Side-chain swaps in a nanobody against a bacterial head decoration protein

The target is a bacterial head decoration protein: MPVIIEGKRLNDILKWEESNYYSREKATIAAGQILTLAAVVGKQTANGKIYQIDFTASDGTENAYGFVIADYDAASGDIEGVVIVREAIVAKDSLVFPETATQPESDAALAQLKSAGIIEREEA

The starting nanobody, numbered sequentially along its chain, is: QVQLQESGGGLVQSGGSLRLSCAASRNGVFTSGMGWYRQAPGNQRELVASIKGDGTTSYVDSVKGRFTISRDIAENTVYLQMNSLNPEDTAVYYCKGLESDEDGRKTYWGKGTQVTVSS

Here is the predicted structure of the unmutated complex.
């Protein structure tokens, strides 16, 4: 079996989407954020920017807005990124949550994503 | 540099109570969210309770009815009242603060306080 040097690929996570233009949104990844492929994100209400989901927040980022489809390193400042926000199928257990997330927290976030049409499916 | 200081941990018998406190060194640290987390050896850190900026509280199922999160905005302090403790509550308890505005956000963690519940 070959060793994958690049890590995960988008095809390992995103199995279907309605269309690139419909399912995806351009968004500003907030300064200081380091996001890996498939990280679940929230949107801060006050600035409209994207952060890793934070279940203790009351600034909007406690809600699952979508997930990112690439690695993003915003350590030096805001960067532009792409988020899947609706109508997509992802591989089961492929989405990335904060290390501190409990099962109830991740389940609630998955329910929010499902209400936006983002569902998990078993890999075949 | 803002620091969060937890206190109130210790050793307690099963069925007992403890009150944890988390004090911030300045105003504003808890304005956009706060929570108590715990980590037992060999486990991931998990959320226990949170209180949002509007005062809305949330609890993980295993502590509902036993734990109460509260805050004193004037003293920049959050509390966790823990009643009816059992050995499964044994962990290091951490406080988290979240300060957000139009320019960004800052996340603060305490150093942790040990809670040990003996049977």
């Amino acid at each position: 079996m070959p060793v994958i040097i690049e890590g995960k690929r988008l095809n390992d996570i995103l199995k279907w989407e309605e269309s690139n233009y419909y399912s995806r949104e351009k968004a500003t990844i907030a300064a200081g954020q380091i996001l890996t492929l498939a990280a679940v994100v929230g949107k801060q209400t006050a600035n409209g920017k994207i952060y890793q989901i934070d279940f203790t927040a009351s600034d909007g980022t406690e809600n699952a807005y979508g997930f990112v489809i690439a690695d993003y390193d915003a350590a030096s400042g805001d960067i532009e990124g792409v988020v899947i926000v609706r109508e997509a199928i992802v591989a089961k257990d492929s989405l990335v949550f904060p290390e501190t997330a409990t099962q109830p927290e991740s389940d609630a976030a998955l329910a929010q994503l499902k209400s936006a049409g983002i569902i998990e499916r078993e890999e075949a | 540099q803002v620091q969060l200081q937890e206190s109130g941990g210790g050793l307690v018998q099963s069925g007992g109570s403890l009150r944890l406190s988390c004090a911030a060194s300045r105003n504003g640290v808890f304005t956009s969210g706060m929570g108590w987390y715990r980590q037992a050896p060999g486990n991931q850190r998990e959320l226990v309770a949170s209180i949002k900026g509007d005062g809305t509280t949330s609890y993980v199922d295993s502590v509902k009815g036993r734990f109460t999160i509260s805050r004193d905005i004037a003293e920049n302090t959050v509390y966790l009242q823990m009643n009816s403790l059992n050995p499964e509550d044994t962990a290091v308890y951490y406080c988290k603060g979240l300060e957000s505005d139009e320019d960004g956000r800052k996340t603060y963690w305490g150093k942790g306080t040990q809670v040990t519940v003996s049977s």

All structures and changes in binding described here are computational predictions, and none has been checked by measurement.

The first trial swaps the nanobody's Gly35 to His, Lys52 to Arg and Asp101 to Val, and predicted binding is reduced. Originally, Gly35 makes no lasting contact, Lys52 grazes the target's Ala57, Ser58 and Glu62, and Asp101 hydrogen bonds through its backbone to the target's Gln44. The variant cannot be placed reliably on the target, so its contacts are unknown.

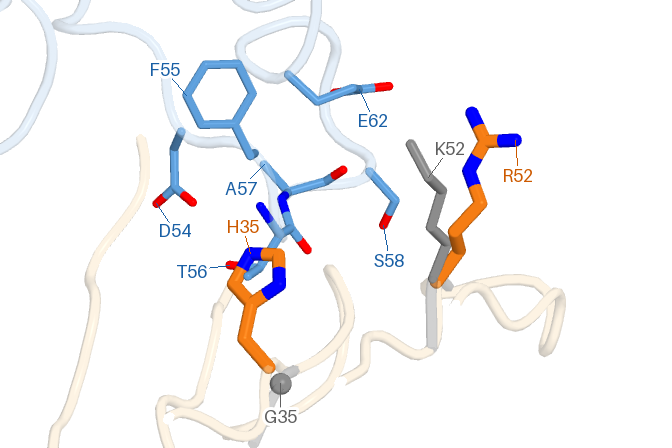
Lys52 to Arg and Gly35 to His on the earlier pose near target Asp54 to Ser58 and Glu62, with old side chains gray, new ones orange and target residues blue. The close-ups each come from a single predicted structure, whose polar contacts are dashed; some don't hold up in repeat predictions, and the text doesn't count them.

With Gly35 to Phe and Lys96 to Arg, the nanobody is predicted to bind worse. Lys96 forms a salt bridge with the target's Asp54. Arginine keeps the charge but has a broader tip, and phenylalanine adds a ring where there was no side chain. Either could explain the uncertain binding position.

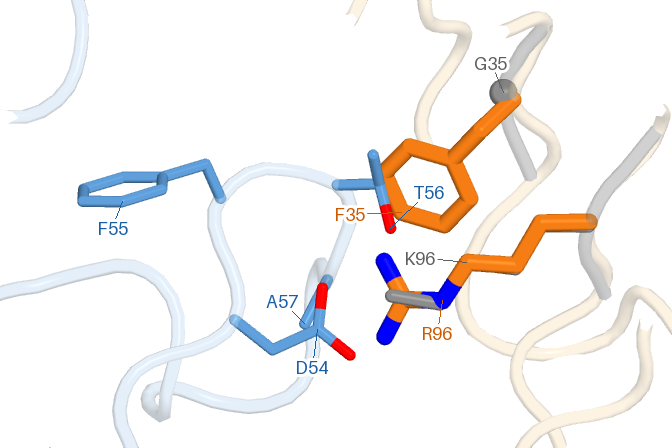
Lys96 to Arg and Gly35 to Phe on the earlier pose, near target Asp54 to Ala57.

Swapping Ser32 to Gly, Leu98 to Phe, Ser100 to Gln and Asp101 to Asn gives a design that is inferior by the score. The original residues contact the target's Ser58, Ala57, Asp59 and Gln44, respectively. No dependable complex emerges, perhaps because larger side chains at 98 and 100 crowd the target's loop.

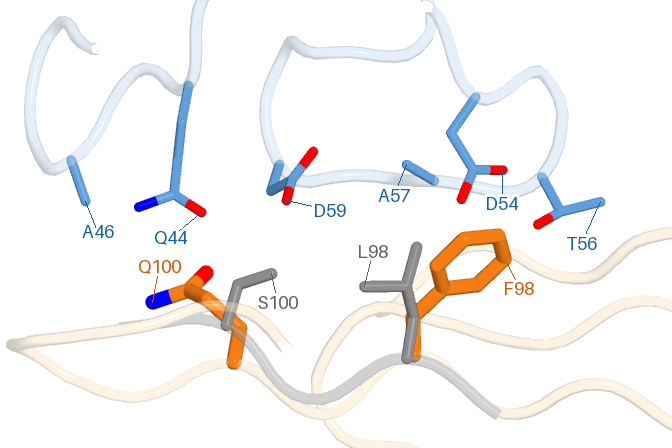
Ser100 to Gln and Leu98 to Phe on the earlier pose, near target Ala57 and Asp59.

The next trial combines Thr31 to Phe, Gly53 to Lys, Leu98 to Ile and Asp103 to Glu, and predicted binding is improved. Leu98 lay against the target's Ala57, whereas the branched Ile98 also reaches Thr56, a plausibly closer hydrophobic fit. Phe31 makes no lasting contact, Glu103 brushes the target's Asn47, and Lys53 lacks the backbone hydrogen bond that Gly53 made to the target's Ser58.

Elsewhere, the nanobody's Arg105 gains a hydrogen bond to the Gln52 backbone but loses its salt bridge to Asp54. Its Ser32 loses a backbone-to-backbone bond with Ser58, and its Leu47 leaves Thr56. No single swap can be credited, and all four are carried forward.

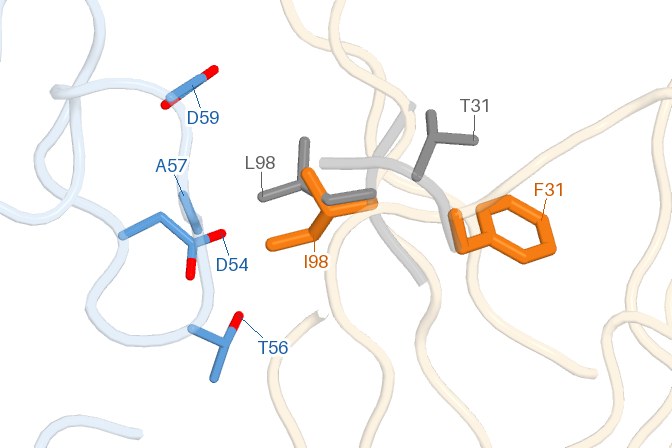
Leu98 to Ile and Thr31 to Phe, with target Asp54, Thr56, Ala57 and Asp59.

Asp101 to Thr with Gly104 to Tyr is predicted to bind far worse than the best design so far. Gly104 lies close to the target's Gln44, Asn47 and Tyr51. Glycine allows tight turns, so a large ring here may distort the nanobody's CDR3 loop and displace the bond from residue 101 to Gln44, although the new complex is too uncertain to show this.

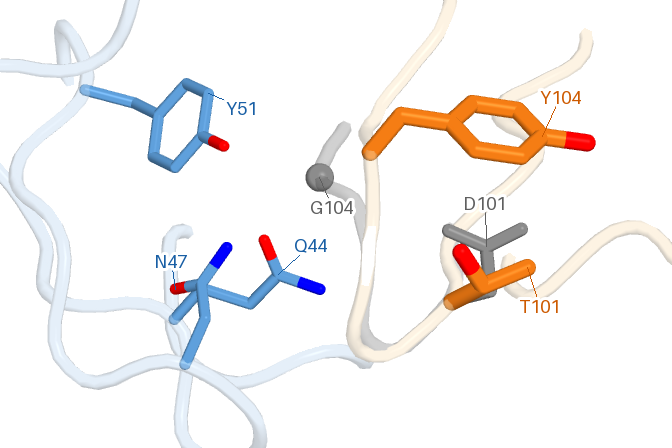
Asp101 to Thr and Gly104 to Tyr, near target Gln44, Asn47 and Tyr51.

Predicted binding is also greatly reduced by Ser100 to Tyr, Gly104 to Trp, Arg105 to Tyr and Thr107 to Asn. Thr107 only skims the target's Asp54, but Ser100 hydrogen bonds to its Asp59, and Arg105 lies against its Tyr51 while bonding to Tyr51, Gln52 and Thr61. Three aromatic rings probably cannot reproduce this polar network, and no reliable placement is found.

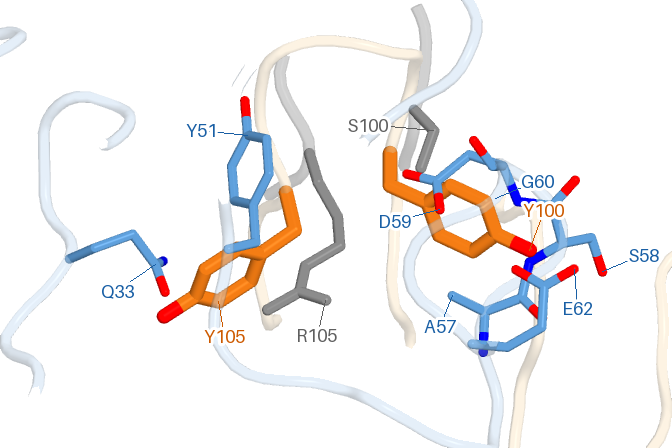
Arg105 to Tyr and Ser100 to Tyr on the earlier pose, near target Tyr51 and Asp59.

A variant with Gly104 to Ser and Arg105 to Ile is far inferior by the score. Isoleucine is hydrophobic and lacks the long, charged, hydrogen-bonding side chain that Arg105 extends toward the target's Gln52 and Thr61. That loss may explain why the complex becomes uncertain, though the serine could also contribute.

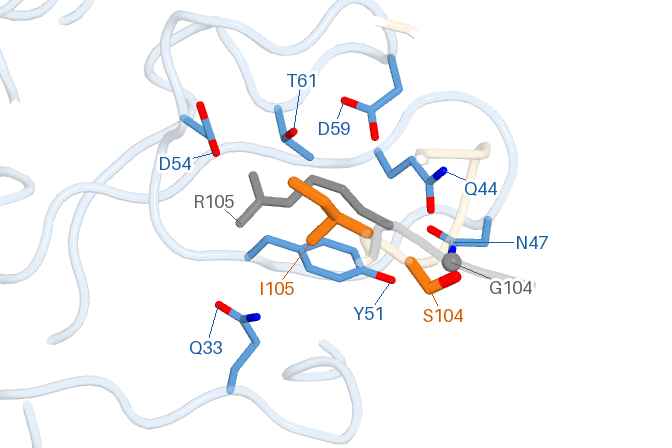
Arg105 to Ile and Gly104 to Ser on the earlier pose, near target Tyr51, Asp59 and Thr61.

When Glu103 to Thr is paired with Gly104 to Thr, predicted binding is reduced. Both original residues touch the target only lightly, around Asn47, yet the variant has no dependable binding position. The contacts explain little here, but adjacent branched residues may restrict the turn.

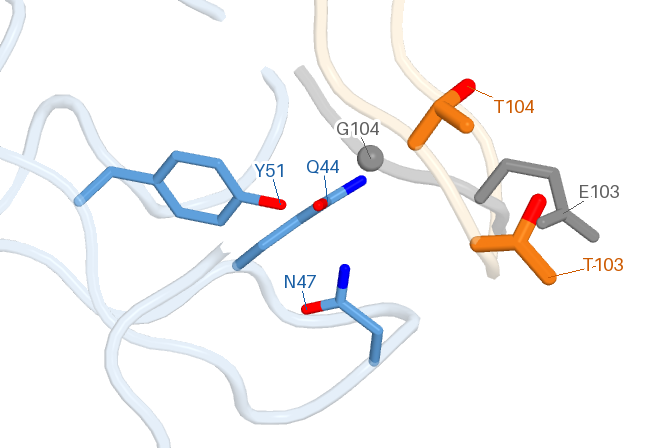
Gly104 to Thr and Glu103 to Thr, near target Gln44, Asn47 and Tyr51.

Lys96 to Asn together with Ile98 to Phe is predicted to bind much worse. In the best design so far, Lys96 pairs with the target's Asp54 and hydrogen bonds to its Thr56, while Ile98 covers Thr56 and Ala57. Asparagine is short and cannot form the salt bridge, and phenylalanine may be too large. The resulting complex is unresolved.

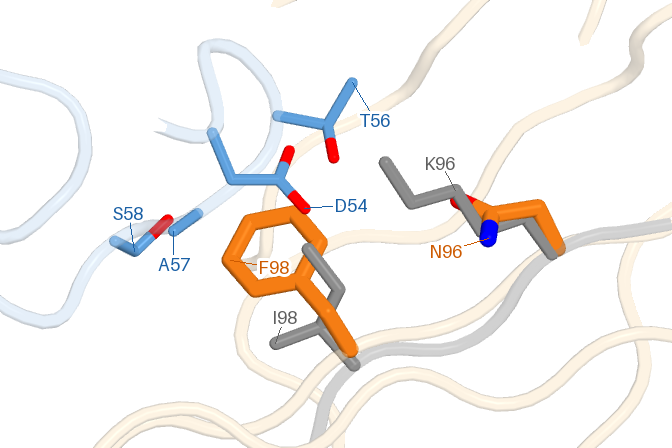
Ile98 to Phe and Lys96 to Asn on the earlier pose, near target Asp54, Thr56 and Ala57.

With Phe30 to Ser and Met34 to Asn, the design is far superior by the score. Neither position holds a lasting contact with the target before or after, so the contacts do not explain the result. Smaller, polar residues might change how the nanobody's CDR1 loop settles. Both swaps are kept.

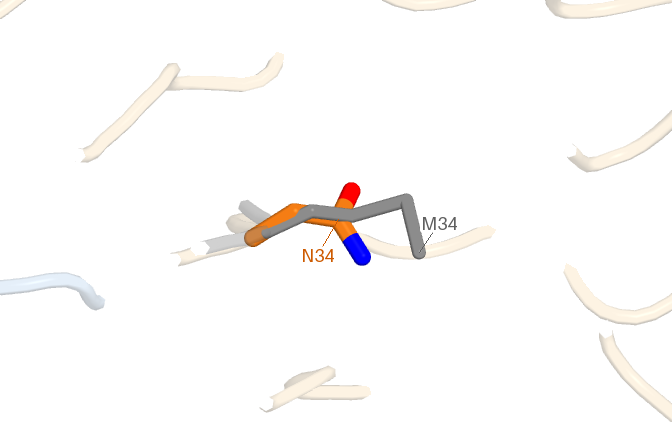
Met34 to Asn, with no target residue close enough to be drawn.

The combination of Gly33 to Leu, Ser50 to Gly, Lys53 to Trp and Ser100 to Ala greatly reduces predicted binding. The first three original residues sit at the edge of the target's Thr56 or Ser58, where leucine and tryptophan may find little room. Alanine also lacks the hydroxyl with which Ser100 can bond to the target's Asp59. No trustworthy complex is available to separate these effects.

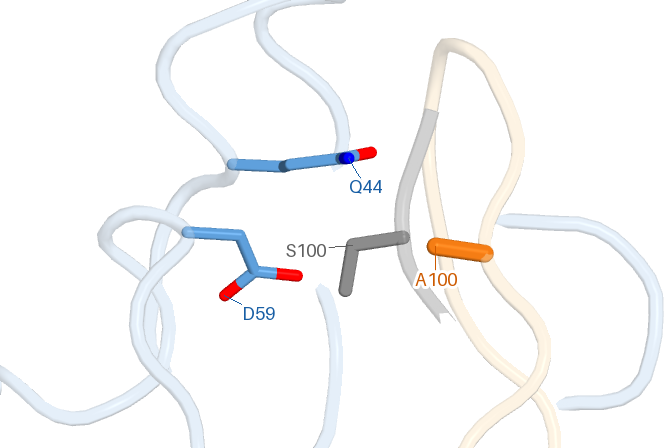
Ser100 to Ala on the earlier pose, near target Gln44 and Asp59.

Glu102 to Tyr with Arg105 to Tyr proves far inferior by the score. Glu102 only brushes the target's Ala46 and Asn47, so the likelier cost is the loss of Arg105 and its bonds to Gln52 and Thr61. This remains an inference, as the variant's placement is unreliable.

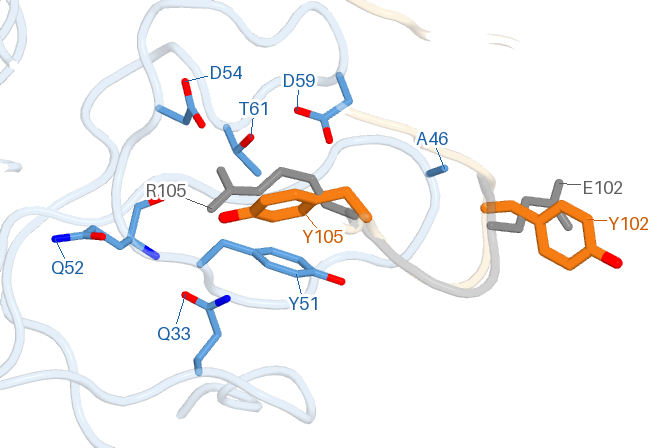
Arg105 to Tyr and Glu102 to Tyr on the earlier pose, near target Ala46, Tyr51 and Thr61.

A nanobody bearing Asp101 to Glu, Glu102 to Tyr, Gly104 to Lys and Arg105 to Trp is predicted to bind far worse. These swaps enlarge the stretch facing the target's Gln44 and Tyr51, and the complex is again uncertain. Tryptophan might stack on Tyr51, but is unlikely to replace arginine's hydrogen bonds.

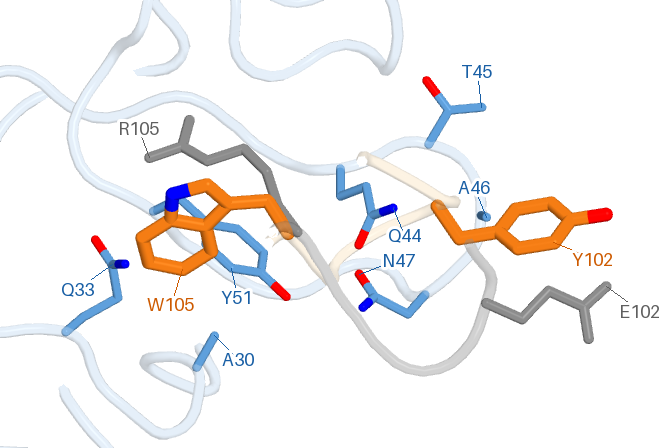
Arg105 to Trp and Glu102 to Tyr on the earlier pose, near target Gln44 to Asn47 and Tyr51.

After Ser50 to Asn, Ile98 to Val and Glu102 to Gln, predicted binding is improved. Ser50 merely grazed the target's Thr56, whereas the longer Asn50 hydrogen bonds to it. Val98 still covers Thr56 and Ala57, and Gln102 stays as peripheral as the glutamate was. The nanobody's Tyr37 also gains a hydrogen bond to Thr56, its Lys96 settles against that residue, and its Ser32 bonds to the Ser58 backbone. Closer enclosure of Thr56 probably accounts for the gain, and all three swaps are retained.

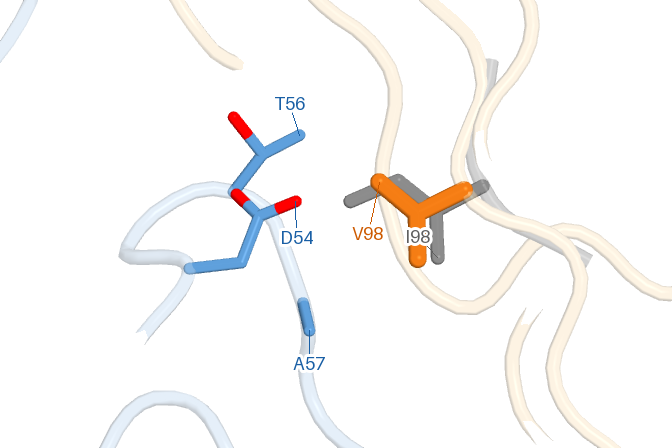
Ile98 to Val, with target Asp54, Thr56 and Ala57.

Swapping Asn50 to Ser and Lys52 to Arg leaves the design far inferior by the score. Ser50 rests on the target's Thr56 without hydrogen bonding to it. Lys52 had been bonding to the backbone of the target's Phe55 and Ala57, while Arg52 only skims that loop. The contacts just gained by the nanobody's Ser32, Tyr37 and Lys96 disappear too, suggesting that these interactions support one another.

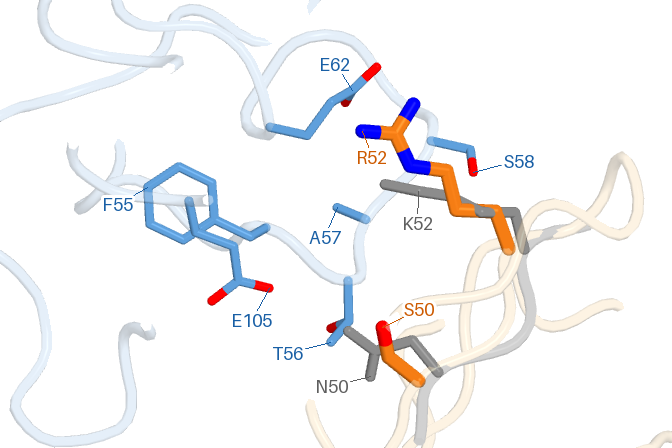
Lys52 to Arg and Asn50 to Ser, near target Phe55 to Ser58, Glu62 and Glu105.

With Val98 to Ala, Ser100 to Thr, Gly104 to Leu and Arg105 to Thr, the nanobody is predicted to bind much worse. Alanine offers less surface to the target's Thr56 and Ala57, and threonine at 105 is probably too short to reach Gln52 and Thr61. The other swaps add bulk near its Asp59 and Gln44, and no dependable complex results.

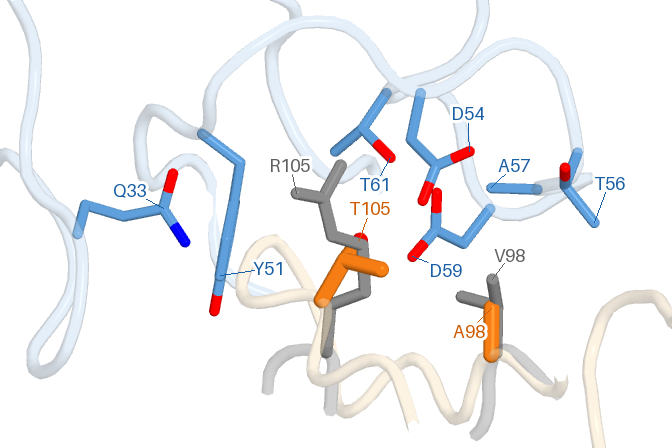
Arg105 to Thr and Val98 to Ala on the earlier pose, near target Tyr51, Thr56, Ala57 and Thr61.

Ser32 to Tyr, Gly33 to Ser and Lys96 to Tyr together reduce predicted binding greatly. Ser32 nestles against the target's Ser58 and hydrogen bonds to it, with Gly33 beside Thr56. Larger residues may crowd this approach, while tyrosine at 96 gives up the charge that pairs with the target's Asp54. The variant cannot be positioned with certainty.

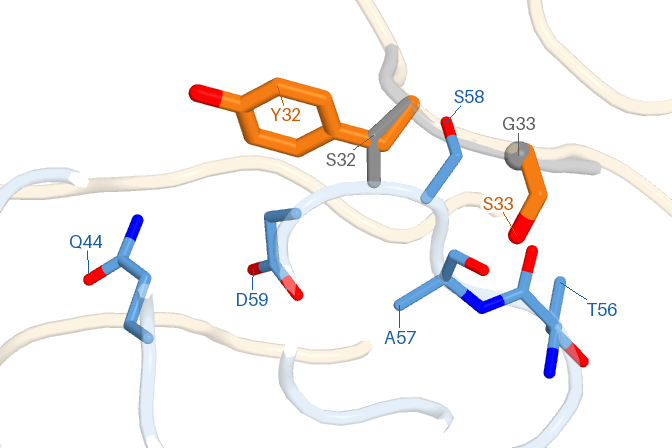
Ser32 to Tyr and Gly33 to Ser on the earlier pose, near target Thr56 to Asp59.

The best design overall comes from the fourteenth trial. It carries Ser30, Phe31, Asn34, Asn50, Lys53, Val98, Gln102 and Glu103, has a confidently modelled interface, and is predicted to bind far better than the starting nanobody.

Its sequence is: QVQLQESGGGLVQSGGSLRLSCAASRNGVSFSGNGWYRQAPGNQRELVANIKKDGTTSYVDSVKGRFTISRDIAENTVYLQMNSLNPEDTAVYYCKGVESDQEGRKTYWGKGTQVTVSS

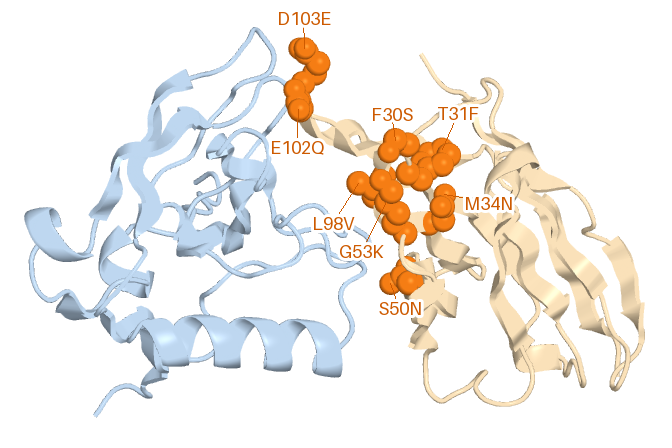
The whole final complex, with the target pale blue, the nanobody pale orange and side chains that differ from the start as orange spheres.

The predictions favor a binder that surrounds the target's loop from Asp54 to Asp59 with polar groups and a compact hydrophobic patch. On the nanobody, this means Lys96 for Asp54, hydrogen bonds from Asn50, Tyr37 and Lys96 to Thr56, and Lys52 for the backbone of Phe55 and Ala57. It also means valine or isoleucine at 98 against Thr56 and Ala57, and small serines at 32 and 100 for Ser58 and Asp59. Alongside, the nanobody's Arg105 engages Tyr51, Gln52 and Thr61, and its Asp101 backbone holds Gln44. Its framework residues Tyr37 and Arg45 rest on the target's Thr100, and Leu47 on Thr102.

The predictions disfavor replacing the nanobody's Arg105 or Gly104, exchanging Lys52 or Lys96 even for arginine, and placing aromatic rings at 32, 98 or 100. Because every trial changed several residues, these preferences describe combinations and are less certain for any single position.